Fitting a minibinder to a response regulatory domain

The site on this response regulatory domain-containing protein mixes greasy side chains with charged groups and exposed backbone, spread over helices and loops. A binder has to cover the nonpolar surface without stranding polar atoms that would otherwise bond to water. The structures here are modelled, so every effect on binding is a prediction, not a measurement.

Target sequence: MKVLIVQHDQTLARLWGRHLKSRGAEVRVASGQEAATRVMLEEQIDVIVLDLMLAEGSALAVADFASYRQPHCRVVFVTDTAVFSDGSIFRHCGNACAYLPSATAPADLVAMVEHYGAHCAP

Starting binder: SISLESHNIMKRIIDLKKQPDNYETHLEFRHLAFELMMKMINQYEKDPKYKDLVRKYAHKMMDVLDEFLETGDVKKAIDKMQNLFLEFDKKVQ

A model of the two together, with the target as the first chain:
Amino acid sequence: MKVLIVQHDQTLARLWGRHLKSRGAEVRVASGQEAATRVMLEEQIDVIVLDLMLAEGSALAVADFASYRQPHCRVVFVTDTAVFSDGSIFRHCGNACAYLPSATAPADLVAMVEHYGAHCAP
Amino acid sequence: SISLESHNIMKRIIDLKKQPDNYETHLEFRHLAFELMMKMINQYEKDPKYKDLVRKYAHKMMDVLDEFLETGDVKKAIDKMQNLFLEFDKKVQ
Repeated sequence: MKVLIVQHDQTLARLWGRHLKSRGAEVRVASGQEAATRVMLEEQIDVIVLDLMLAEGSALAVADFASYRQPHCRVVFVTDTAVFSDGSIFRHCGNACAYLPSATAPADLVAMVEHYGAHCAP
Repeated sequence: SISLESHNIMKRIIDLKKQPDNYETHLEFRHLAFELMMKMINQYEKDPKYKDLVRKYAHKMMDVLDEFLETGDVKKAIDKMQNLFLEFDKKVQ
């Protein structure tokens, strides 16, 4: 399973990356829209762990690009804002499977990623 | 006051009214509107004076995007987004 982490917080990206790698995942990291798009042009991605707050660009643009270029790819949103906790983002992103706080325990995040990377469509 | 970056994003949204009314313009509008909301949230969510206000306006902007998904009327959606941005800008000055 190959996971792309799109996250501006390098500490979180490393933490999640270590836990995912310990479960046998291949991990790639990007901080914004351009870098994430470049990874997806070069590699097949099963799950994107996607922060709504990017270093540059739009998280929605990253999800839309994945839907276009990698239609099997699923998006797990993570963020520390509660603004979209009512589920509103799912109306705008058909490949999104989950919305998690950034403070989610790494074991729980890994379980969600493993679940959606193997089995589910929204 | 609202950042220069947010003002520049809003200017790009307004400029979409000069583009053909097609799928690519609609996509760009959604991407820029979401980016604008995230920049506004990033600037104000941690400010106790404005955190509730920015959340309220981000929700209103999401409502505009929801309506746009149903209607496809990008010019109306841009006008509504601009009005919300100007209202918020006035309140945070």

Mutations are always in the binder, which meets the target mainly through its second and third helices. Each trial is built on the current lead, initially the starting design, and compared with it.

Q: Is the predicted effect of I41A/L65K on affinity enhancing, neutral or detrimental?

A: Detrimental. I41 in helix 2 rests on target V83 and F84, whereas alanine only grazes T81 and V83. K65 in helix 3 meets target H92 more closely than leucine does. Lost nonpolar cover is a plausible cause, though the mutations are not separated.

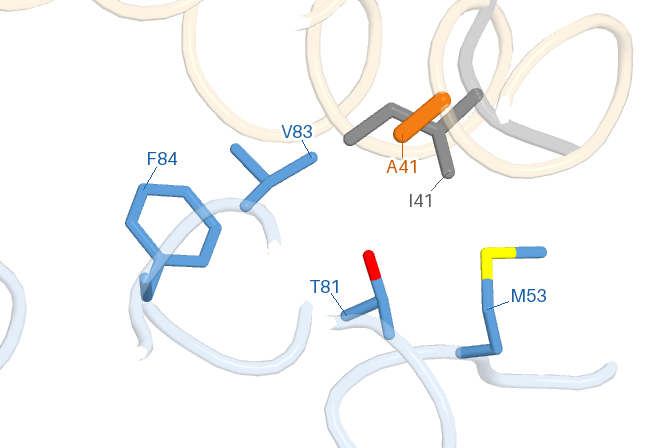
I41A beside target V83 and F84, with the old side chain gray, the new one orange and target residues blue. Each close-up shows one of several predicted models, with close polar atoms joined by dashes; some don't hold up in repeat predictions, and the text doesn't count them.

Q: If the R55H variant were built, would it be expected to outbind the current lead?

A: Most likely, yes. Arginine and histidine at this helix 3 position both lie against target V83, so the contacts leave the gain unexplained. A largely uncharged ring may suit a valine neighbor better. R55H is carried forward.

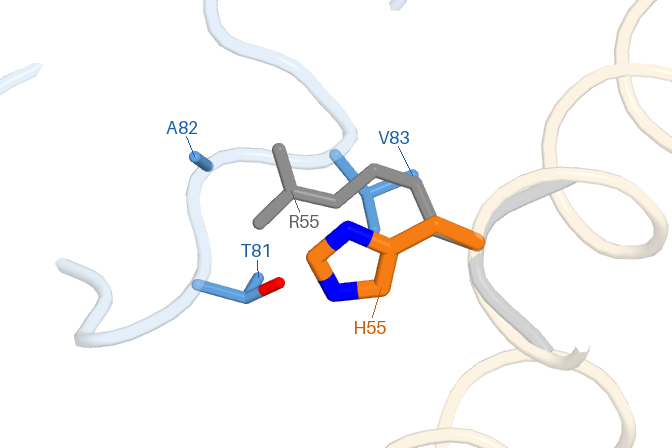
R55H near target T81, A82 and V83.

Q: True or false: R30A/E35R changes predicted binding very little.

A: False; it deteriorates sharply. R30 in helix 2 lies along target L60, forms a salt bridge with D64 and hydrogen-bonds to the H92 backbone. Alanine keeps only a faint touch on L60. Position 35 meets target G57 either way, so suspicion falls on losing the arginine, though the charge reversal could contribute.

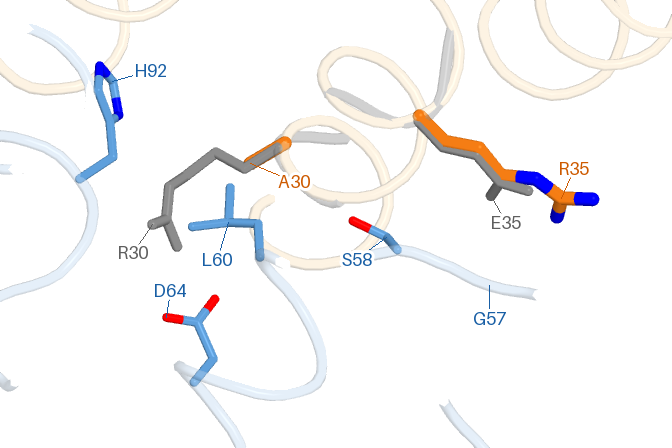
R30A/E35R with target G57, L60, D64 and H92.

Q: Could you tell me whether F34Y tends to improve or spoil modelled binding?

A: It tends to spoil it badly. F34 in helix 2 nestles among target L52, L60, F84 and I89. Tyrosine trades L52 for A59, and its hydroxyl finds no hydrogen bond to the target. This greasy pocket probably accommodates the added polar group poorly.

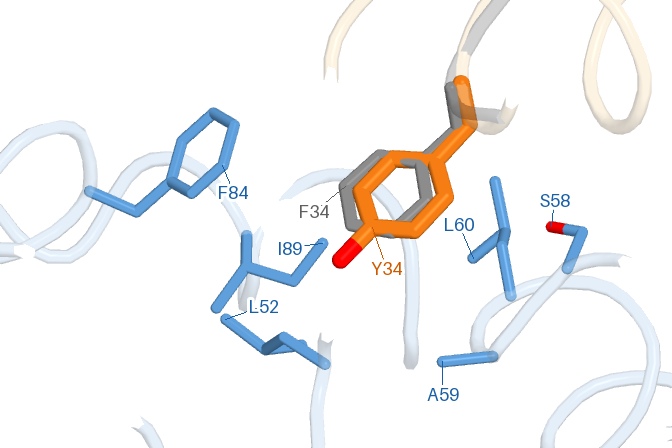
F34Y among target L52, A59, L60, F84 and I89.

Q: Does F34W/L69N hurt predicted binding?

A: Yes, it does. Tryptophan keeps target L60, F84 and I89 but, like tyrosine, loses L52, suggesting that a larger ring sits differently. In helix 3, N69 replaces leucine's packing against target H92 with a hydrogen bond. Their separate effects are unknown.

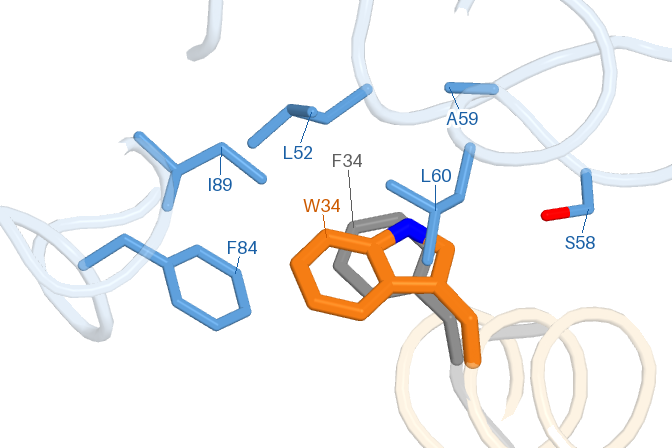
F34W among target L52, L60, F84 and I89.

Q: How would you classify the computed effect of N42E/L69Q on affinity?

A: Enhancing. Position 42 in helix 2 touches target M53 before and after. Q69 keeps leucine's contact with target H92 and adds hydrogen bonds to H92 and the R91 backbone. Its long, amide-tipped side chain seems suited to this polar edge, but the credit belongs to the pair. Both join the current lead.

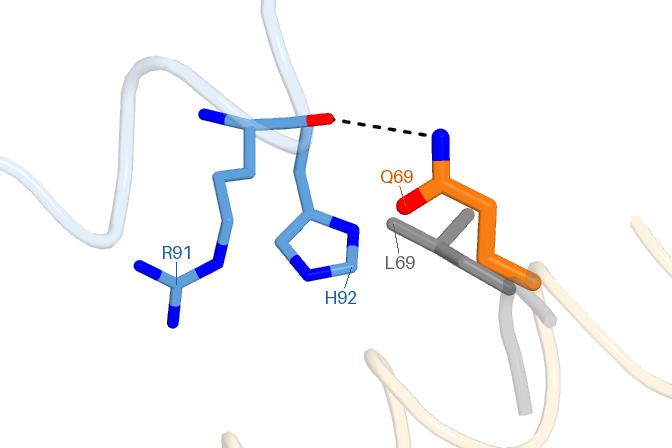
L69Q beside target R91 and H92.

Q: Would an H59K/Q69L variant be expected to beat the current lead?

A: Probably not; it would fall far short. H59 in helix 3 hydrogen-bonds to the backbone of target V83 and leans on V83 and F84, while lysine merely brushes V83 and D86. L69 touches target R91 and H92 but cannot form glutamine's hydrogen bonds. Losing polar anchors in both places probably explains the drop.

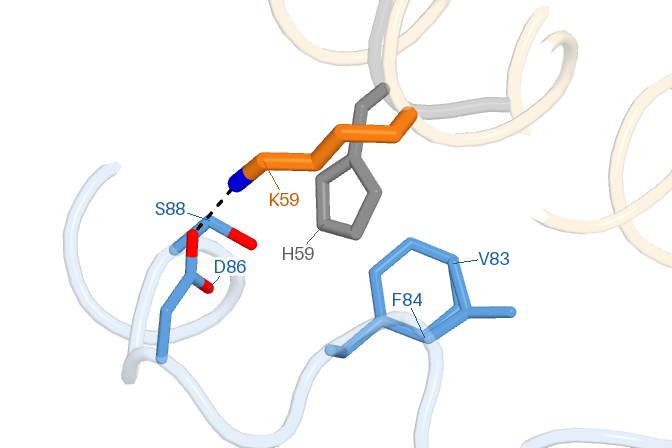
H59K near target V83, F84 and D86.

Q: True or false: R30H/A58L leaves modelled binding much the same.

A: False; it becomes far weaker. H30 still reaches target L60 and H92, but the salt bridge to D64 disappears. In helix 3, A58 fits against target F84, whereas leucine only skims V83, and binder H59 also loses F84. Both the missing charge and the added bulk could matter.

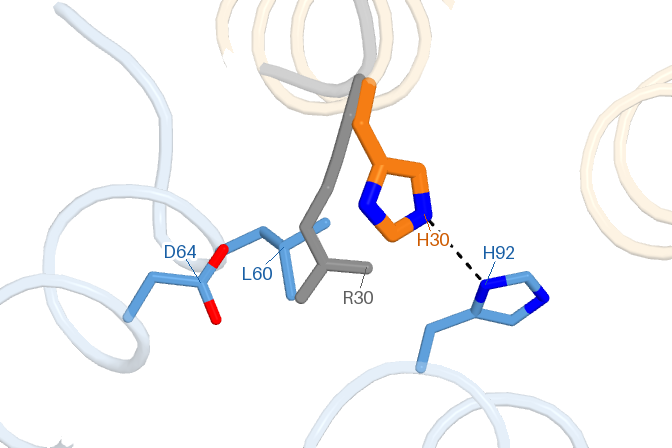
R30H with target L60, D64 and H92.

Q: Please say whether L65Q/D66E is predicted to improve or spoil binding.

A: It tends to spoil it. Position 65 hardly reaches target H92 either way. D66 in helix 3 pairs with target R91 and hydrogen-bonds to H92; glutamate keeps only the salt bridge. Binder Q69 also loses its bond to the R91 backbone, so the longer acid may disturb this network.

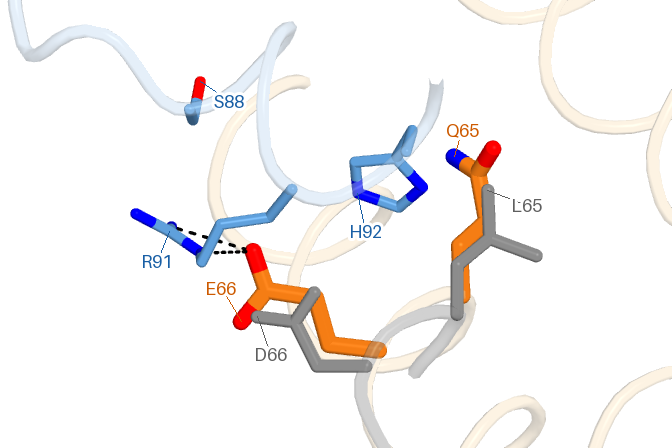
L65Q/D66E beside target R91 and H92.

Q: Does H31W/H55W hurt binding in the model?

A: No, it helps. In helix 2, W31 preserves histidine's contacts: packing with target L60, A61 and D64, a hydrogen bond to D64, and a backbone hydrogen bond to S58. W55 spreads from target V83 onto A82, and binder M37 gains target F84. The broader rings may bury more surface, though neither is tested alone. Both are carried forward.

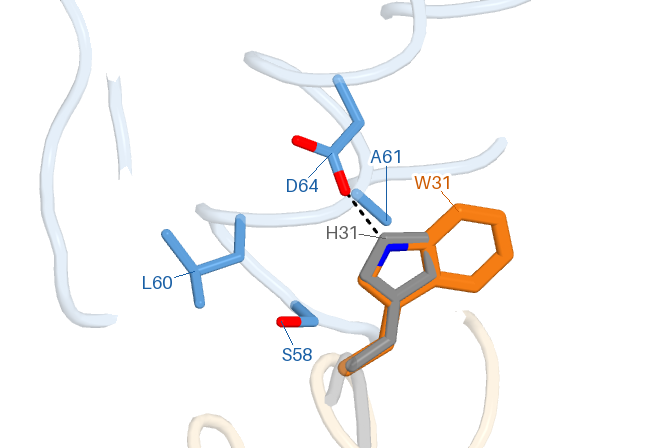
H31W against target S58, L60, A61 and D64.

Q: Is E45N/M62Y predicted to be enhancing, neutral or detrimental?

A: Strongly detrimental. E45, in a binder loop, hydrogen-bonds to target T81, while asparagine holds no lasting contact. M62 in helix 3 lies against target F84, I89 and H92. Tyrosine gains hydrogen bonds to H92 and the S88 backbone but loses I89, and binder H59 loses its bond to target V83. The new bonds apparently cannot repay these losses.

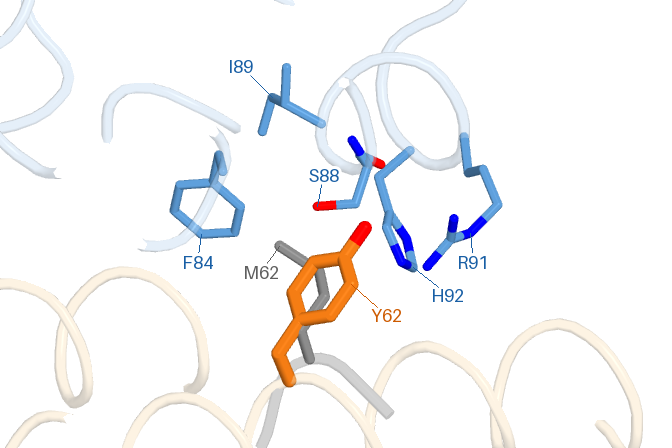
M62Y among target F84, S88, I89 and H92.

Q: Assuming F34H/K46G were built, should it outbind the current lead?

A: Probably not; it is predicted to be far weaker. Histidine retains only target L60 from phenylalanine's pocket. Loop position 46 has no stable target contact before or after, although glycine could loosen the loop. A smaller, polar ring most likely leaves the pocket poorly filled.

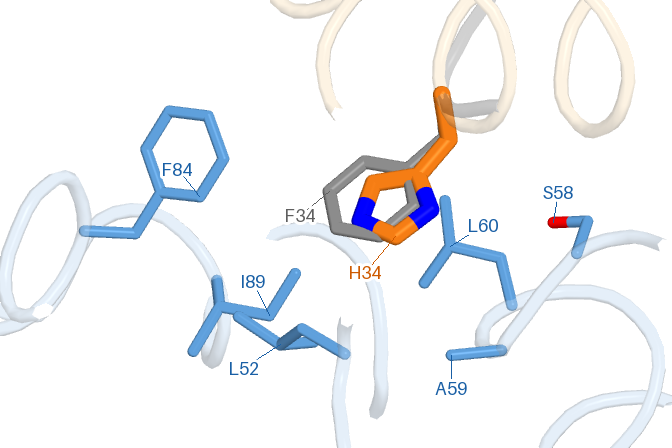
F34H among target L52, L60, F84 and I89.

Q: True or false: M38L has little effect on computed binding.

A: False; binding deteriorates. Both side chains at this helix 2 position meet target L52, M53 and F84. However, binder M62 loses target I89, and binder Q69 loses its hydrogen bond to H92. Branched leucine may fit less easily than flexible methionine, shifting the interface.

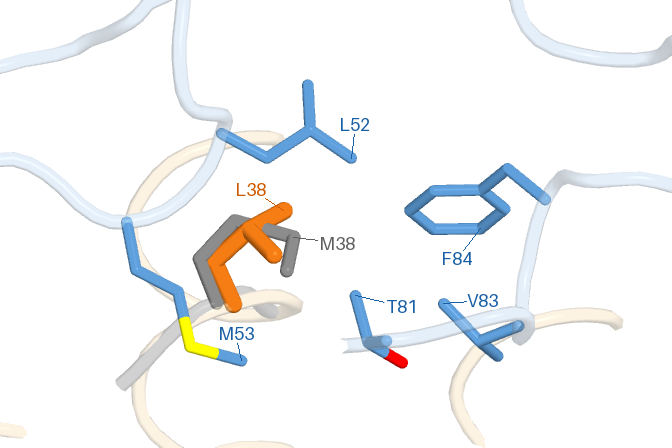
M38L against target L52, M53 and F84.

Q: Could you say whether L27Y/R30Y tends to improve or spoil predicted binding?

A: It tends to spoil it severely. L27 in helix 2 only grazes target D64, while R30 pairs with it. The variant has no reliable modelled placement, so its contacts are unknown. Tyrosine cannot supply arginine's charge, which fits the earlier losses at position 30.

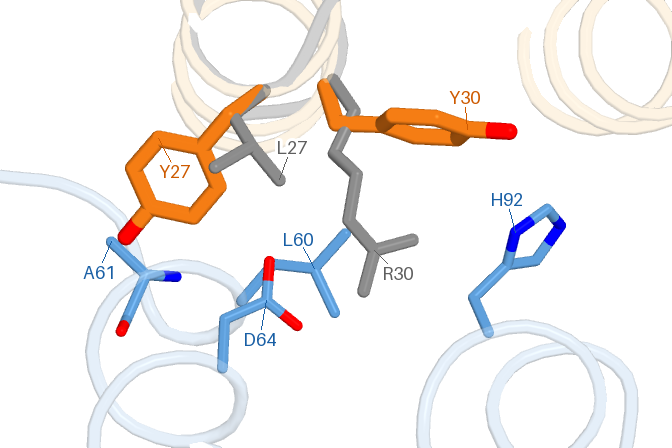
L27Y/R30Y laid onto the earlier design's pose, near target L60, D64 and H92.

Q: Is E42L/E45D expected to hurt binding?

A: Yes. L42 still touches target M53. D45 keeps the hydrogen bond to target T81 but loses glutamate's packing there, and binder M37 comes away from target F84. Shorter reach may matter, as may the charge removed at position 42.

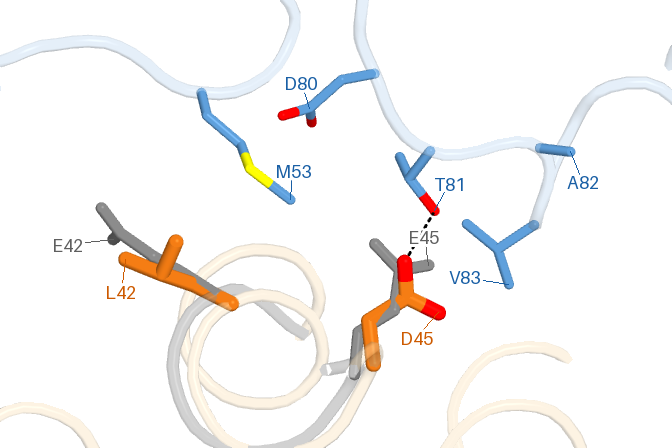
E42L/E45D near target M53 and T81.

Q: How would you classify the predicted effect of W31F/L65F on affinity?

A: Detrimental. F31 keeps tryptophan's packing and backbone bond but lacks the ring NH to donate to target D64. F65 gains packing with target L60 and H92, yet binder M37, H59 and M62 each lose contact with a target residue. Either the missing bond or crowding could be responsible.

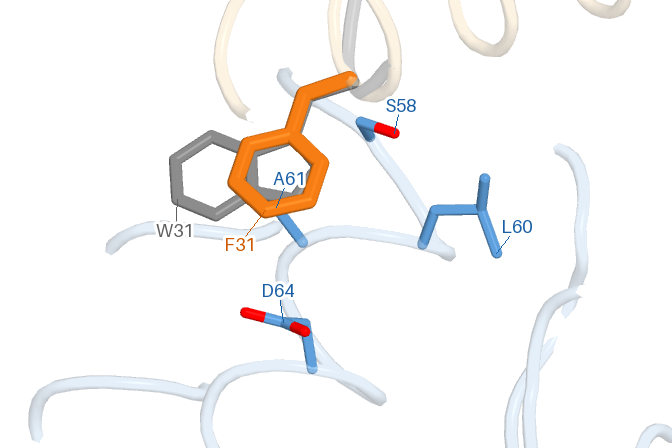
W31F against target S58, L60, A61 and D64.

The best design overall carries H31W, N42E, R55W and L69Q. It is predicted to bind far better than the starting design, with a confidently modelled interface.

Final binder: SISLESHNIMKRIIDLKKQPDNYETHLEFRWLAFELMMKMIEQYEKDPKYKDLVWKYAHKMMDVLDEFQETGDVKKAIDKMQNLFLEFDKKVQ

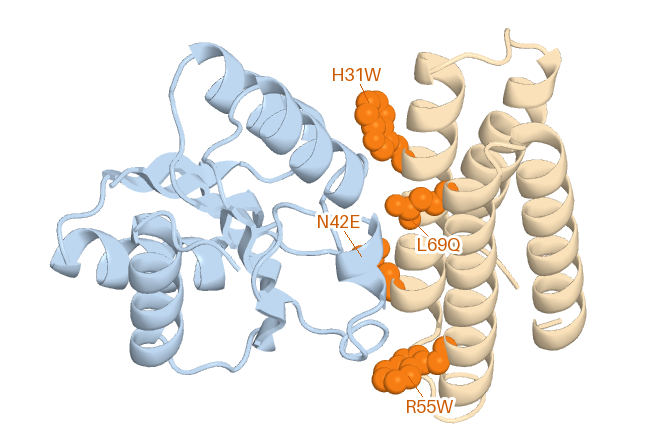
The final complex, with the target pale blue, the binder pale orange and side chains that differ from the start as orange spheres.

The predictions favor a closely fitted nonpolar center. Binder F34 fills the pocket of target L52, L60, F84 and I89, supported by flexible methionines at 38 and 62 and by isoleucine at 41. Over target V83, they favor a ring at binder position 55 and a histidine at 59 that bonds to the backbone.

Around that center, they favor polar groups with the right reach. Target D64 takes arginine at binder position 30 and an NH-bearing ring at 31. Target R91 and H92 take aspartate at 66 and glutamine at 69, while target T81 takes glutamate at 45. Much of this evidence comes from paired mutations, so the clearest things to avoid are a hydroxyl on the ring at 34 and leucine at 38. Other rings at 34 and replacements for R30 also appear only in designs predicted to bind more weakly.